# Lecture Notes: Fitting a Three-Helix Minibinder to a YbaB/EbfC-Family Protein

The target is a nucleoid-associated protein of the YbaB/EbfC family from Candidatus Woykebacteria.

Target sequence: MYDLKRKADAVKKELESEIIDVEVGGVKVRINGAQKIQKIEYSDSVDPNKLKDAINKALDESQKVAAKRMQGMMGGLSGLQDLLKG

Starting binder: SSPADRAKAIMRVIVSDMMEMVAAGGKNSEGTTKQIRSNAAELKSFAKKNYDKLPPIVKELIDLVIDLVDILLN

This is the structural model for those sequences.
């Protein structure tokens, strides 16, 4: 339990420092691995649907990065699940 | 059943969904993400309402599960 929490805190720190850049229809979004948007760039002529699409793509990519980083914790999660059964 | 048993049942669903999302690398996770958020909110509400009825170890497990959800989804 304590070891799983320590690993989780380390993963969170790594995700906060990881930068993901996406672009949809000229809209550029920079987001970190902890789903915190850092910057959005777009032109005055932007289609609002492209703005929405770029933001949603950035959130999706951030979540995928988080899931990938948590893969090293699968043993701990499985152990937690077993503990919750008993 | 007891408040402890109900809290554990909610946590088991959350942990199972987190493991599925992690194994899938976040792909096709919109429905799973929504389910995890909903169950985490239910767990928080249940723990608050039943605070004095929950064993200390169960409270610690609840805190751990909520922390893990935060890391995965926030």
């Amino acid at each position: 339990m304590y070891d799983l929490k320590r690993k989780a805190d380390a993963v969170k720190k790594e995700l906060e420092s990881e930068i993901i850049d996406v672009e949809v229809g000229g809209v550029k979004v920079r987001i970190n691995g902890a789903q915190k948007i850092q910057k959005i760039e777009y032109s005055d002529s932007v289609d609002p649907n492209k703005l929405k699409d770029a933001i949603n793509k950035a959130l999706d990519e951030s979540q995928k990065v988080a899931a990938k980083r948590m893969q090293g914790m699968m043993g701990g999660l499985s152990g937690l699940q077993d503990l919750l059964k008993g | 059943s007891s408040p402890a048993d109900r809290a554990k049942a909610i946590m088991r669903v959350i942990v199972s969904d987190m493991m599925e999302m992690v194994a899938a690398g976040g792909k096709n996770s919109e429905g799973t993400t929504k389910q995890i958020r909903s169950n985490a909110a239910e767990l928080k509400s249940f723990a608050k309402k039943n605070y004095d009825k929950l064993p200390p170890i169960v409270k610690e497990l609840i805190d751990l599960v909520i922390d893990l959800v935060d890391i995965l989804l926030n």

The structures and outcomes below are all computed; nothing here was measured in a laboratory.

## Trial 1: positions 12, 15, 19 and 64

Four mutations came together: leucine in place of Arg12, phenylalanine in place of Val15 and tyrosine in place of Met19, all on helix 1, and tryptophan in place of Leu64 on helix 3. Arg12 had hydrogen-bonded to the backbone of the target's Leu84 and packed against Leu84 and Lys85. Val15 lay on target Leu80 and Gln81, Met19 on Met74, Leu77, Ser78 and Gln81, and Leu64 on Leu4, Lys5 and Leu80.

The variant ranked far lower than the starting design, which remained the working design. The model no longer placed the binder reliably, so there are no new contacts to read. Three of the new side chains are bulkier and may not have fitted, but the set cannot show which mutation did the harm.

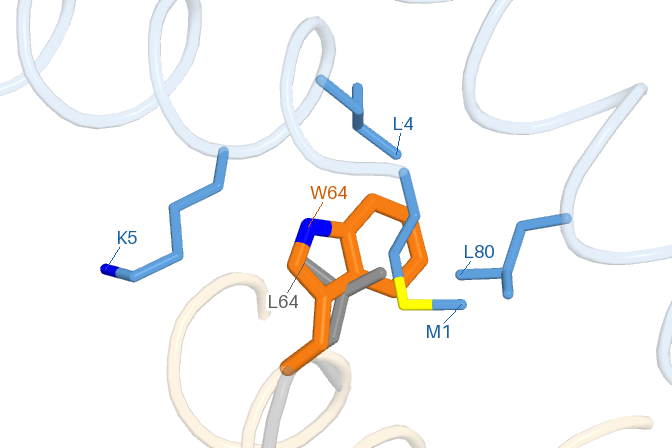
Tryptophan in place of Leu64 (orange, old side chain gray), laid onto the earlier design's pose, near target residues Met1, Leu4, Lys5 and Leu80 (blue). These views use one predicted model apiece and draw its polar contacts as dashes; some don't hold up in repeat predictions, and the text doesn't count them.

## Trial 2: positions 16, 22, 68 and 73

The mutations were threonine in place of Ser16 and asparagine in place of Val22 on helix 1, with aspartate in place of Leu68 and asparagine in place of Leu73 on helix 3. Val22 had packed against the target's Met70, Gln71 and Met74. The other three made only light contact: Ser16 with Gln81, Leu68 with a largely greasy group including Met70 and Leu77, and Leu73 with Gln35 and Gln63.

This set scored far below the working design and was dropped. Its predicted pose could not be trusted. A likely reason is that polar or charged groups replaced three hydrophobic ones, though their shares cannot be separated.

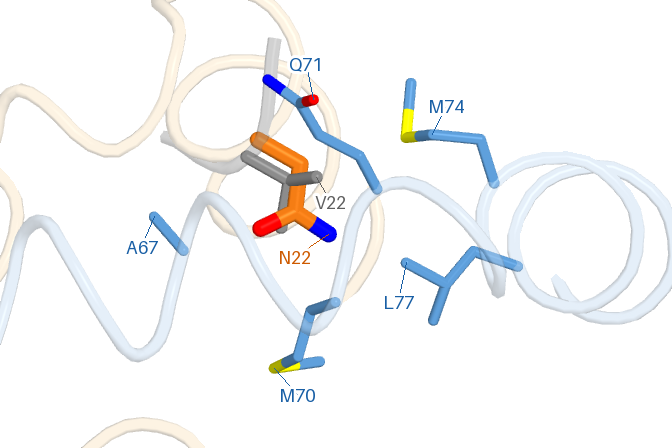
Asparagine in place of Val22, laid onto the earlier design's pose, near target residues Ala67, Met70, Gln71, Met74 and Leu77.

## Trial 3: position 67

Here there was a single mutation, lysine in place of Asp67 on helix 3. The aspartate had formed a salt bridge with the target's Lys5.

The variant ranked far higher, and lysine 67 was carried forward. Lys67 now paired with the target's Asp9 instead. Opposite charges attract in both versions, so the contacts show a change of partner but do not explain why the gain was so large.

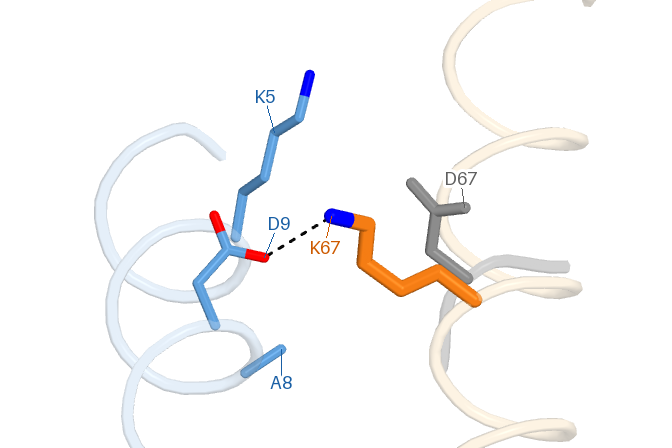
Lysine in place of Asp67, near target residues Lys5, Ala8 and Asp9.

## Trial 4: position 19

Glutamine took the place of Met19, the helix 1 residue lying on the target's Met74, Leu77, Ser78 and Gln81.

The score was level with that of the working design, which was kept unchanged. Gln19 packed only against Leu77, while the backbone of the binder's Arg12 gained a hydrogen bond to target Gln81. That new bond may have offset the lost packing.

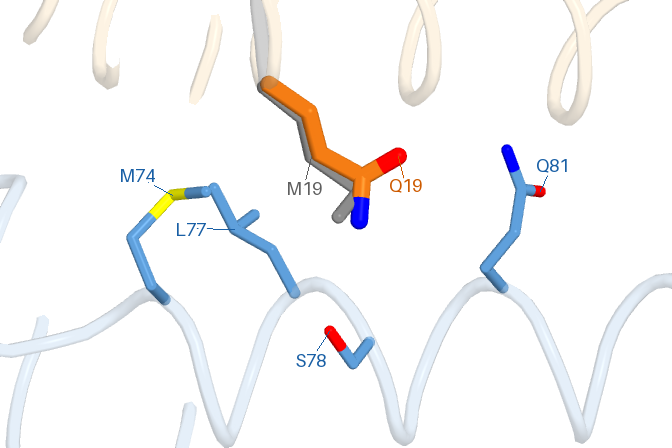
Glutamine in place of Met19, near target residues Met74, Leu77, Ser78 and Gln81.

## Trial 5: positions 8, 19, 37 and 72

This set put phenylalanine in place of Lys8 and asparagine in place of Met19 on helix 1, histidine in place of Arg37 on helix 2, and valine in place of Leu72 on helix 3. Lys8 had brushed the target's Leu84, and Arg37 its Gln63. Met19 had its usual four partners, and Leu72 packed against Ala67 and Met70.

It ranked far lower, and none of it was kept. No dependable pose came back. Valine is smaller than leucine and may have filled the space at 72 less well, but nothing here isolates that mutation.

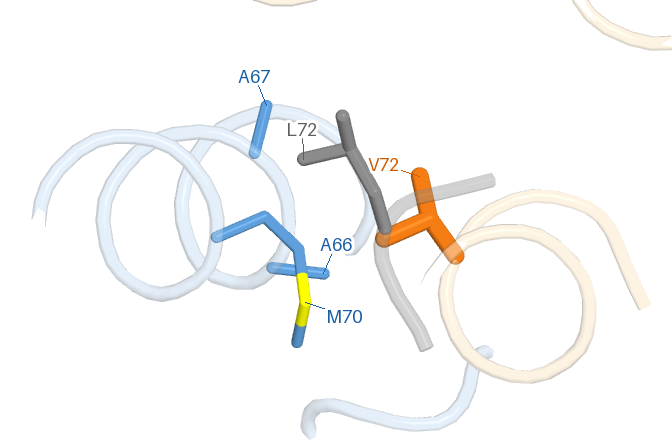
Valine in place of Leu72, near target residues Ala66, Ala67 and Met70.

## Trial 6: position 12

Tyrosine in place of Arg12 was tested alone. The arginine's side chain had hydrogen-bonded to the backbone of target Leu84 while packing against Leu84 and Lys85.

The variant scored far below the working design, so Arg12 stayed. Tyr12 still packed against Leu84 and Lys85, and added Gln81. Elsewhere, the binder's Lys8 packed on Leu84 and its Ser16 hydrogen-bonded to Gln81. Since packing was not lost, the missing hydrogen bond to Leu84 is the likelier cost.

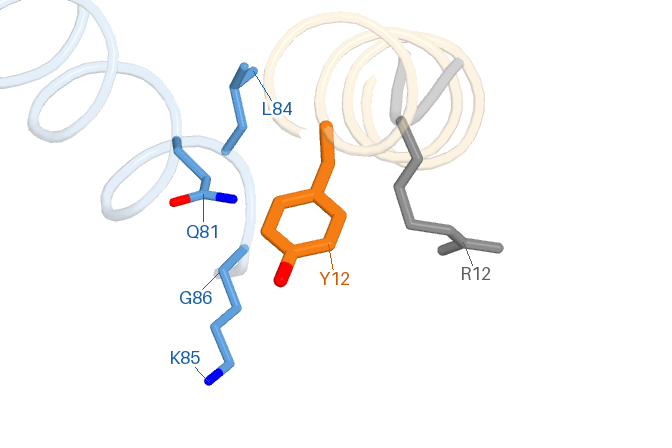
Tyrosine in place of Arg12, near target residues Gln81, Leu84, Lys85 and Gly86.

## Trial 7: position 37

Glutamine replaced Arg37 on helix 2, which had made only slight contact with the target's Gln63.

The variant ranked lower, and the arginine was retained. Gln37 had no lasting contact with the target. Glutamine is shorter and uncharged, which may explain the lost touch, but so small a contact accounts for the drop only weakly.

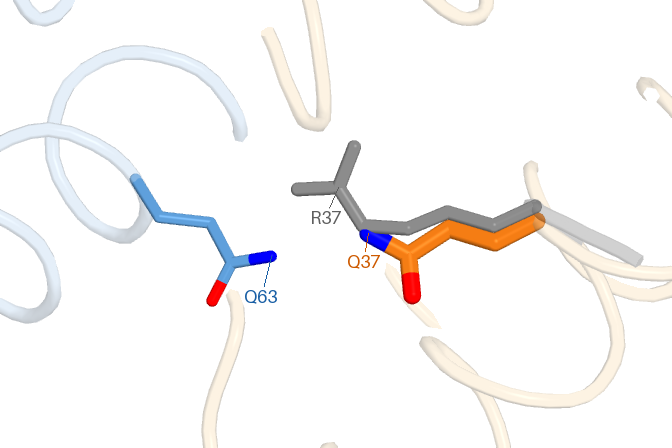
Glutamine in place of Arg37, near target residue Gln63.

## Trial 8: positions 18, 24, 27 and 57

Four mutations were combined: isoleucine in place of Met18 and serine in place of Ala24 on helix 1, glutamate in place of Lys27 in the following loop, and leucine in place of Ile57 on helix 3. The first three positions had no lasting target contact; Ile57 lightly touched Met1.

The set scored above the working design, and all four mutations were carried forward. Ile18 packed on the target's Leu77, Leu57 on Met1, and Glu27 formed a salt bridge with Lys64, while Ser24 still touched nothing. The binder's Lys8, Leu64 and Leu68 also gained packing, though Thr33 lost a hydrogen bond to Gln63. Placing a negative charge beside Lys64 plausibly helped, but the gain belongs to the set.

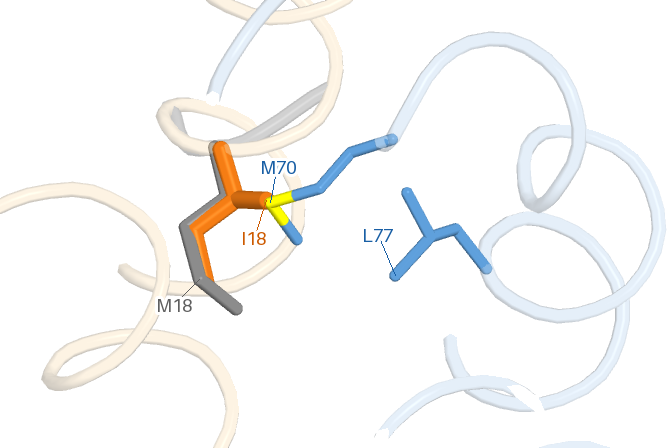
Isoleucine in place of Met18, near target residues Met70 and Leu77.

## Trial 9: positions 19, 28, 64 and 74

The mutations were glutamate in place of Met19, glutamate in place of Asn28, isoleucine in place of Leu64 and glutamine in place of Asn74. Met19 kept its four partners, and Leu64 now lay on the target's Met1, Leu4 and Lys5. Loop residue Asn28 touched nothing, and Asn74, near the end of the chain, grazed Ala34 and Gln35.

The variant ranked lower and was set aside. Glu19 kept only Met74 and Leu77, Ile64 held all its partners, and Gln74 packed on Gln35. Arg12's backbone gained a bond to Gln81, but Leu61 lost Leu83 and Leu68 lost Leu77. A charge at 19 beside greasy target residues may have hurt, though the set leaves this open.

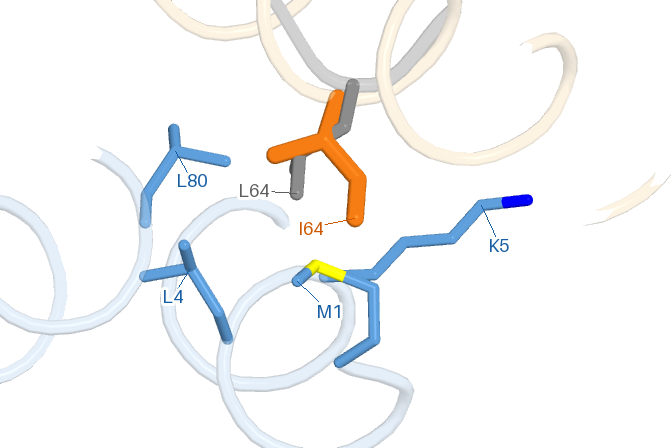
Isoleucine in place of Leu64, near target residues Met1, Leu4, Lys5 and Leu80.

## Trial 10: positions 11, 21, 71 and 74

This set had valine in place of Met11 and tryptophan in place of Met21 on helix 1, tyrosine in place of Ile71 on helix 3, and glutamine in place of Asn74. Met11 had packed on the target's Leu84, Met21 on Gln63, and Ile71 on Ala8, Lys12 and Met70; Asn74 made slight contact with Ala34 and Gln35.

It scored far below the working design and was rejected, despite some new contacts. Trp21 reached Ala66 and Ala67, and Tyr71 hydrogen-bonded to Asp9 but lost Met70. Val11 kept Leu84, and Gln74 still made only light contact. Elsewhere, Ile18 lost Leu77 and Ser29 lost a hydrogen bond to Gln63. The larger aromatic side chains may have disturbed these neighbors.

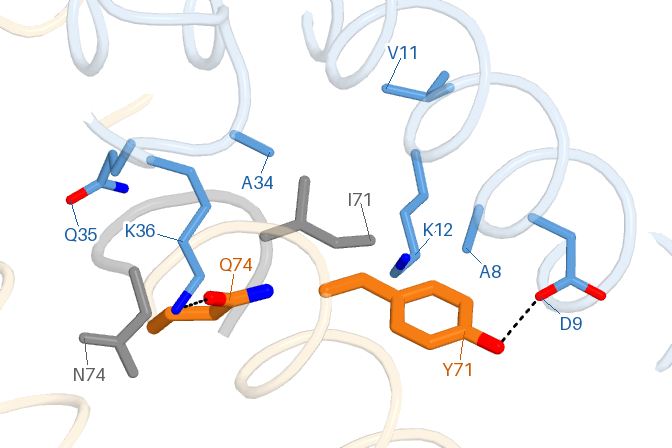
Tyrosine in place of Ile71 and glutamine in place of Asn74, near target residues Ala8, Asp9, Val11, Lys12, Ala34, Gln35 and Lys36.

## Trial 11: positions 8, 61, 64 and 65

Alanine replaced Lys8 on helix 1; on helix 3, isoleucine replaced Leu61, and tryptophan replaced both Leu64 and Val65. Lys8 had packed on the target's Leu84, Leu61 on Met1 and Leu83, and Leu64 on Met1, Leu4 and Lys5, while Val65 just met Leu80.

The set ranked far lower, leaving the working design unchanged. The model could not settle on a credible pose. Two neighboring tryptophans add much bulk, a possible cause that remains untested on its own.

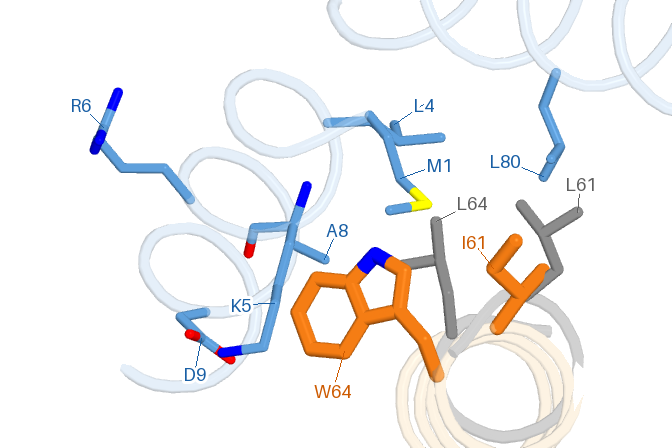
Tryptophan in place of Leu64 and isoleucine in place of Leu61, laid onto the earlier design's pose, near target residues Met1, Leu4, Lys5, Arg6, Ala8, Asp9 and Leu80.

## Trial 12: positions 12, 64, 72 and 73

The mutations were lysine in place of Arg12, tyrosine in place of Leu64, phenylalanine in place of Leu72 and methionine in place of Leu73. Arg12 held the backbone of target Leu84, and Leu64 lay on Met1, Leu4 and Lys5. Leu72 packed on Ala67 and Met70, and the backbones of both Leu72 and Leu73 hydrogen-bonded to Gln35.

This variant scored far below the working design and was discarded. Its pose was too uncertain to interpret. Extra aromatic bulk at 64 and 72 is a reasonable suspect, no more.

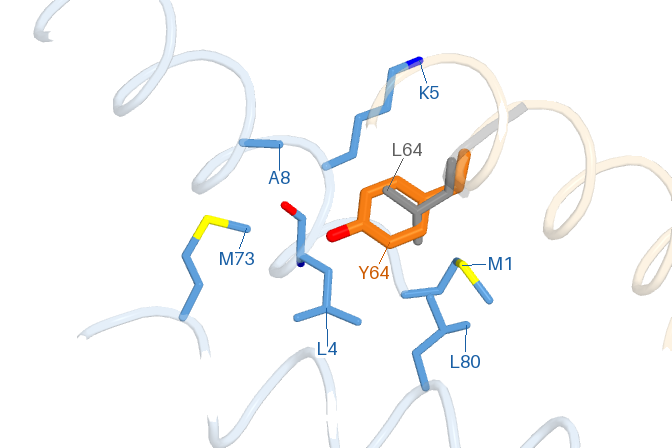
Tyrosine in place of Leu64, near target residues Met1, Leu4, Lys5, Ala8, Met73 and Leu80.

## Trial 13: positions 23, 57, 68 and 71

Glycine replaced Ala23 on helix 1; on helix 3, proline replaced Leu57, phenylalanine replaced Leu68 and methionine replaced Ile71. Ala23 had skimmed the target's Gln71 and Met74. Leu57 packed on Met1, Leu68 on Met70 and Leu77, and Ile71 on Ala8, Lys12 and Met70.

The result ranked lower, and the set was not adopted. Phe68 spread over more target residues, including Leu4 and Leu80. Met71 added Val11, and its backbone bonded to Gln35. Gly23 changed little, but Pro57 lost Met1. That loss may have contributed; the added contacts evidently did not compensate.

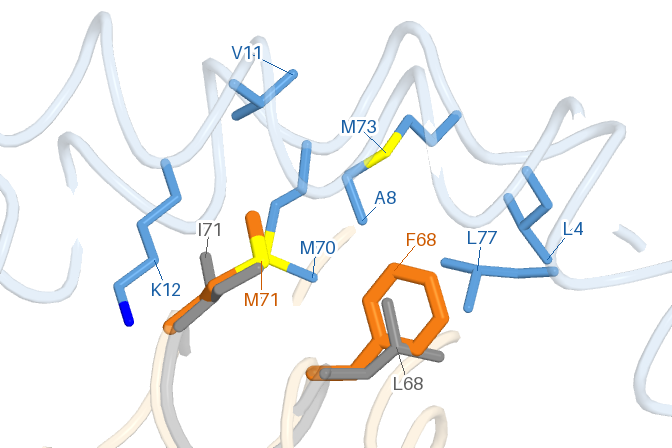
Methionine in place of Ile71 and phenylalanine in place of Leu68, near target residues Leu4, Ala8, Val11, Lys12, Met70, Met73 and Leu77.

## Trial 14: position 27

Aspartate was tried in place of Glu27, the loop residue that packed against the target's Lys64 and formed a salt bridge with it.

There was no real difference in rank, and glutamate stayed. Asp27 kept the salt bridge but not the packing. The preserved negative charge probably explains why the shorter side chain served about as well.

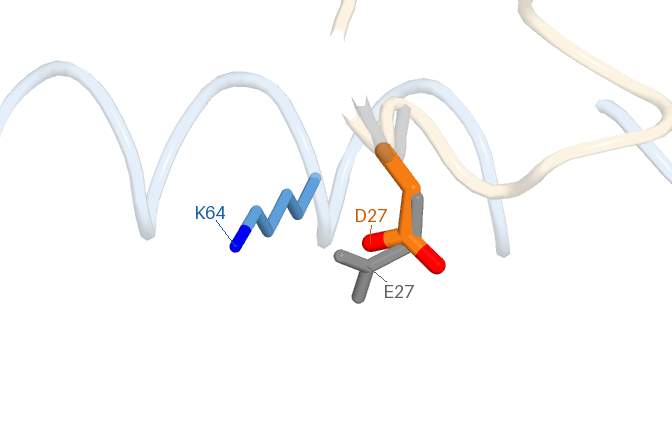
Aspartate in place of Glu27, near target residue Lys64.

## Trial 15: positions 60, 61, 64 and 68

All four mutations fell on helix 3: arginine in place of Glu60, isoleucine in place of Leu61, tyrosine in place of Leu64 and phenylalanine in place of Leu68. Glu60 had faintly touched the target's Met1. Leu61 packed on Met1 and Leu83, Leu64 on Met1, Leu4 and Lys5, and Leu68 on Met70 and Leu77.

The variant ranked far lower and went no further. No pose was firm enough to give contacts. Two larger aromatic rings on one helix face may have been too bulky, but the mutations were never separated.

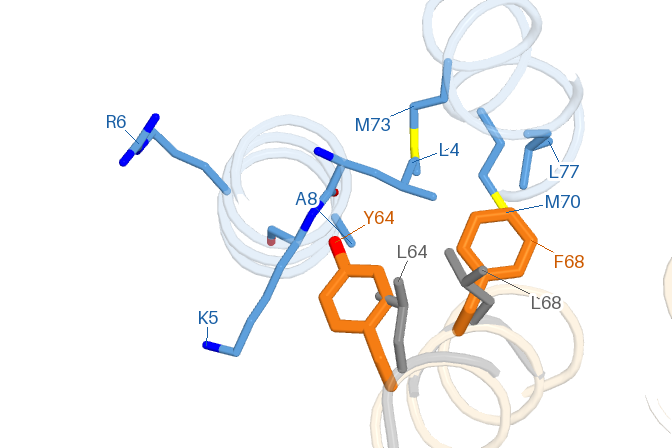
Tyrosine in place of Leu64 and phenylalanine in place of Leu68, laid onto the earlier design's pose, near target residues Leu4, Lys5, Arg6, Ala8, Met70, Met73 and Leu77.

## Trial 16: positions 12, 21, 65 and 74

Lysine replaced Arg12, glycine replaced Met21, aspartate replaced Val65 and lysine replaced Asn74. Arg12 had its hydrogen bond to the backbone of target Leu84, and Met21 packed on Gln63. Val65 met Leu80 only lightly, as Asn74 did Ala34 and Gln35.

The score fell far below that of the working design, which stood. The binder's placement was again unreliable. Glycine has no side chain to replace methionine's packing, one plausible loss among several.

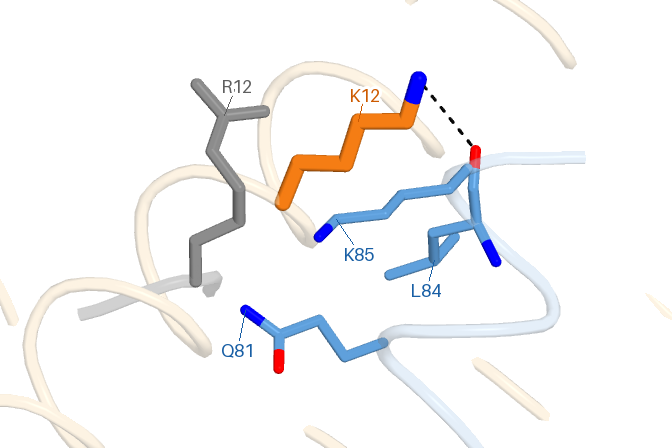
Lysine in place of Arg12, near target residues Gln81, Leu84 and Lys85.

## Trial 17: positions 8, 33, 68 and 73

The set comprised methionine in place of Lys8, arginine in place of Thr33 on helix 2, valine in place of Leu68 and phenylalanine in place of Leu73. Lys8 had packed on the target's Leu84 and Leu68 on Met70 and Leu77. Thr33 barely met Gln63, and Leu73's backbone hydrogen-bonded to Gln35.

It ranked far lower, and the working design was kept. The prediction offered no pose worth reading. Valine's smaller size may have weakened the packing at 68, but the set does not single it out.

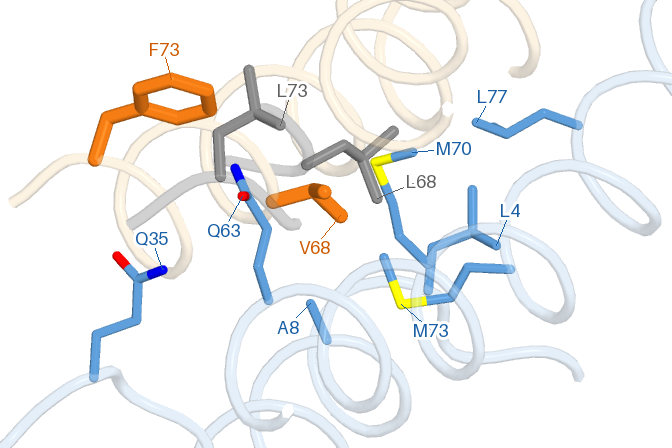
Valine in place of Leu68 and phenylalanine in place of Leu73, near target residues Leu4, Ala8, Gln35, Gln63, Met70, Met73 and Leu77.

## Trial 18: position 73

Isoleucine alone replaced Leu73, whose backbone hydrogen-bonded to the target's Gln35.

The score was essentially unchanged, and leucine was kept. Ile73 lightly touched Gln35 and Gln63, while the backbone of Ile71 took up a bond to Gln35 and Thr33 bonded to Gln63. Lys67 also packed on Asp9, though Leu68 lost Met70. Isoleucine is about as large and greasy as leucine, which fits the even result.

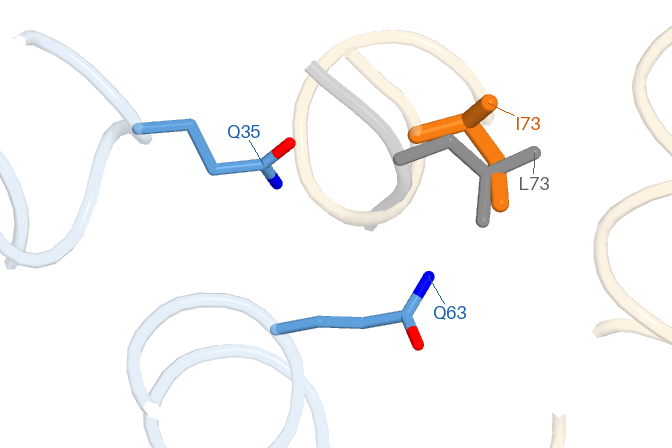
Isoleucine in place of Leu73, near target residues Gln35 and Gln63.

## The best design

The overall best is the working design from Trial 8. It carries lysine 67, isoleucine 18, serine 24, glutamate 27 and leucine 57, and ranked far higher than the starting binder.

Final binder: SSPADRAKAIMRVIVSDIMEMVASGGENSEGTTKQIRSNAAELKSFAKKNYDKLPPLVKELIDLVIKLVDILLN

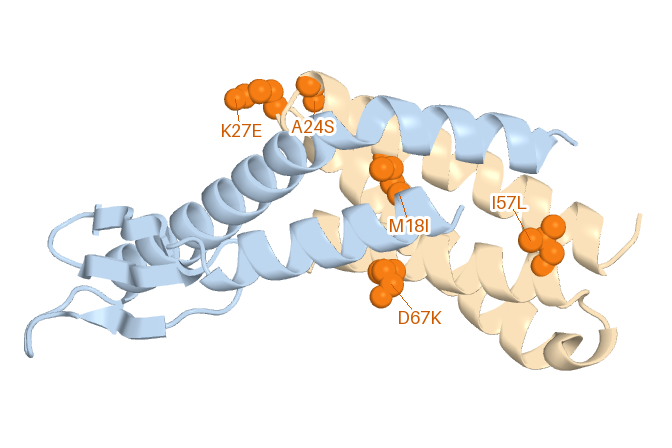
The whole final complex, with the target in pale blue, the binder in pale orange, and the side chains that differ from the start as orange spheres.

## What this target wants from a binder

The predictions favor a greasy surface framed by a few well-placed polar contacts. On helix 1, Val15, Ile18, Met19 and Val22 cover the target's stretch from Met70 to Gln81. On helix 3, Leu57, Leu61, Leu64, Leu68, Ile71 and Leu72 cover Met1, Leu4, Ala8, Ala67, Met70, Leu77 and Leu83. Medium-sized hydrophobic side chains are the safest choice here. Sets that brought in aromatic, polar or charged replacements lost rank, although the individual culprits remain unknown. Position 19 is more forgiving: glutamine alone did about as well as methionine.

Arginine is favored at 12, where its side chain holds the backbone of Leu84. Tyrosine alone was much worse there, and the sets containing leucine or lysine also failed. Lysine is strongly favored over aspartate at 67, facing Asp9. A negative side chain suits 27, facing Lys64, and aspartate matched glutamate. Arg37 is worth keeping over glutamine, even though its visible contact is slight. At 73, leucine and isoleucine appear interchangeable.

Finally, more contacts did not guarantee a better rank. Several variants gained contacts and still fell, so a new contact should be weighed against what its neighbors lose.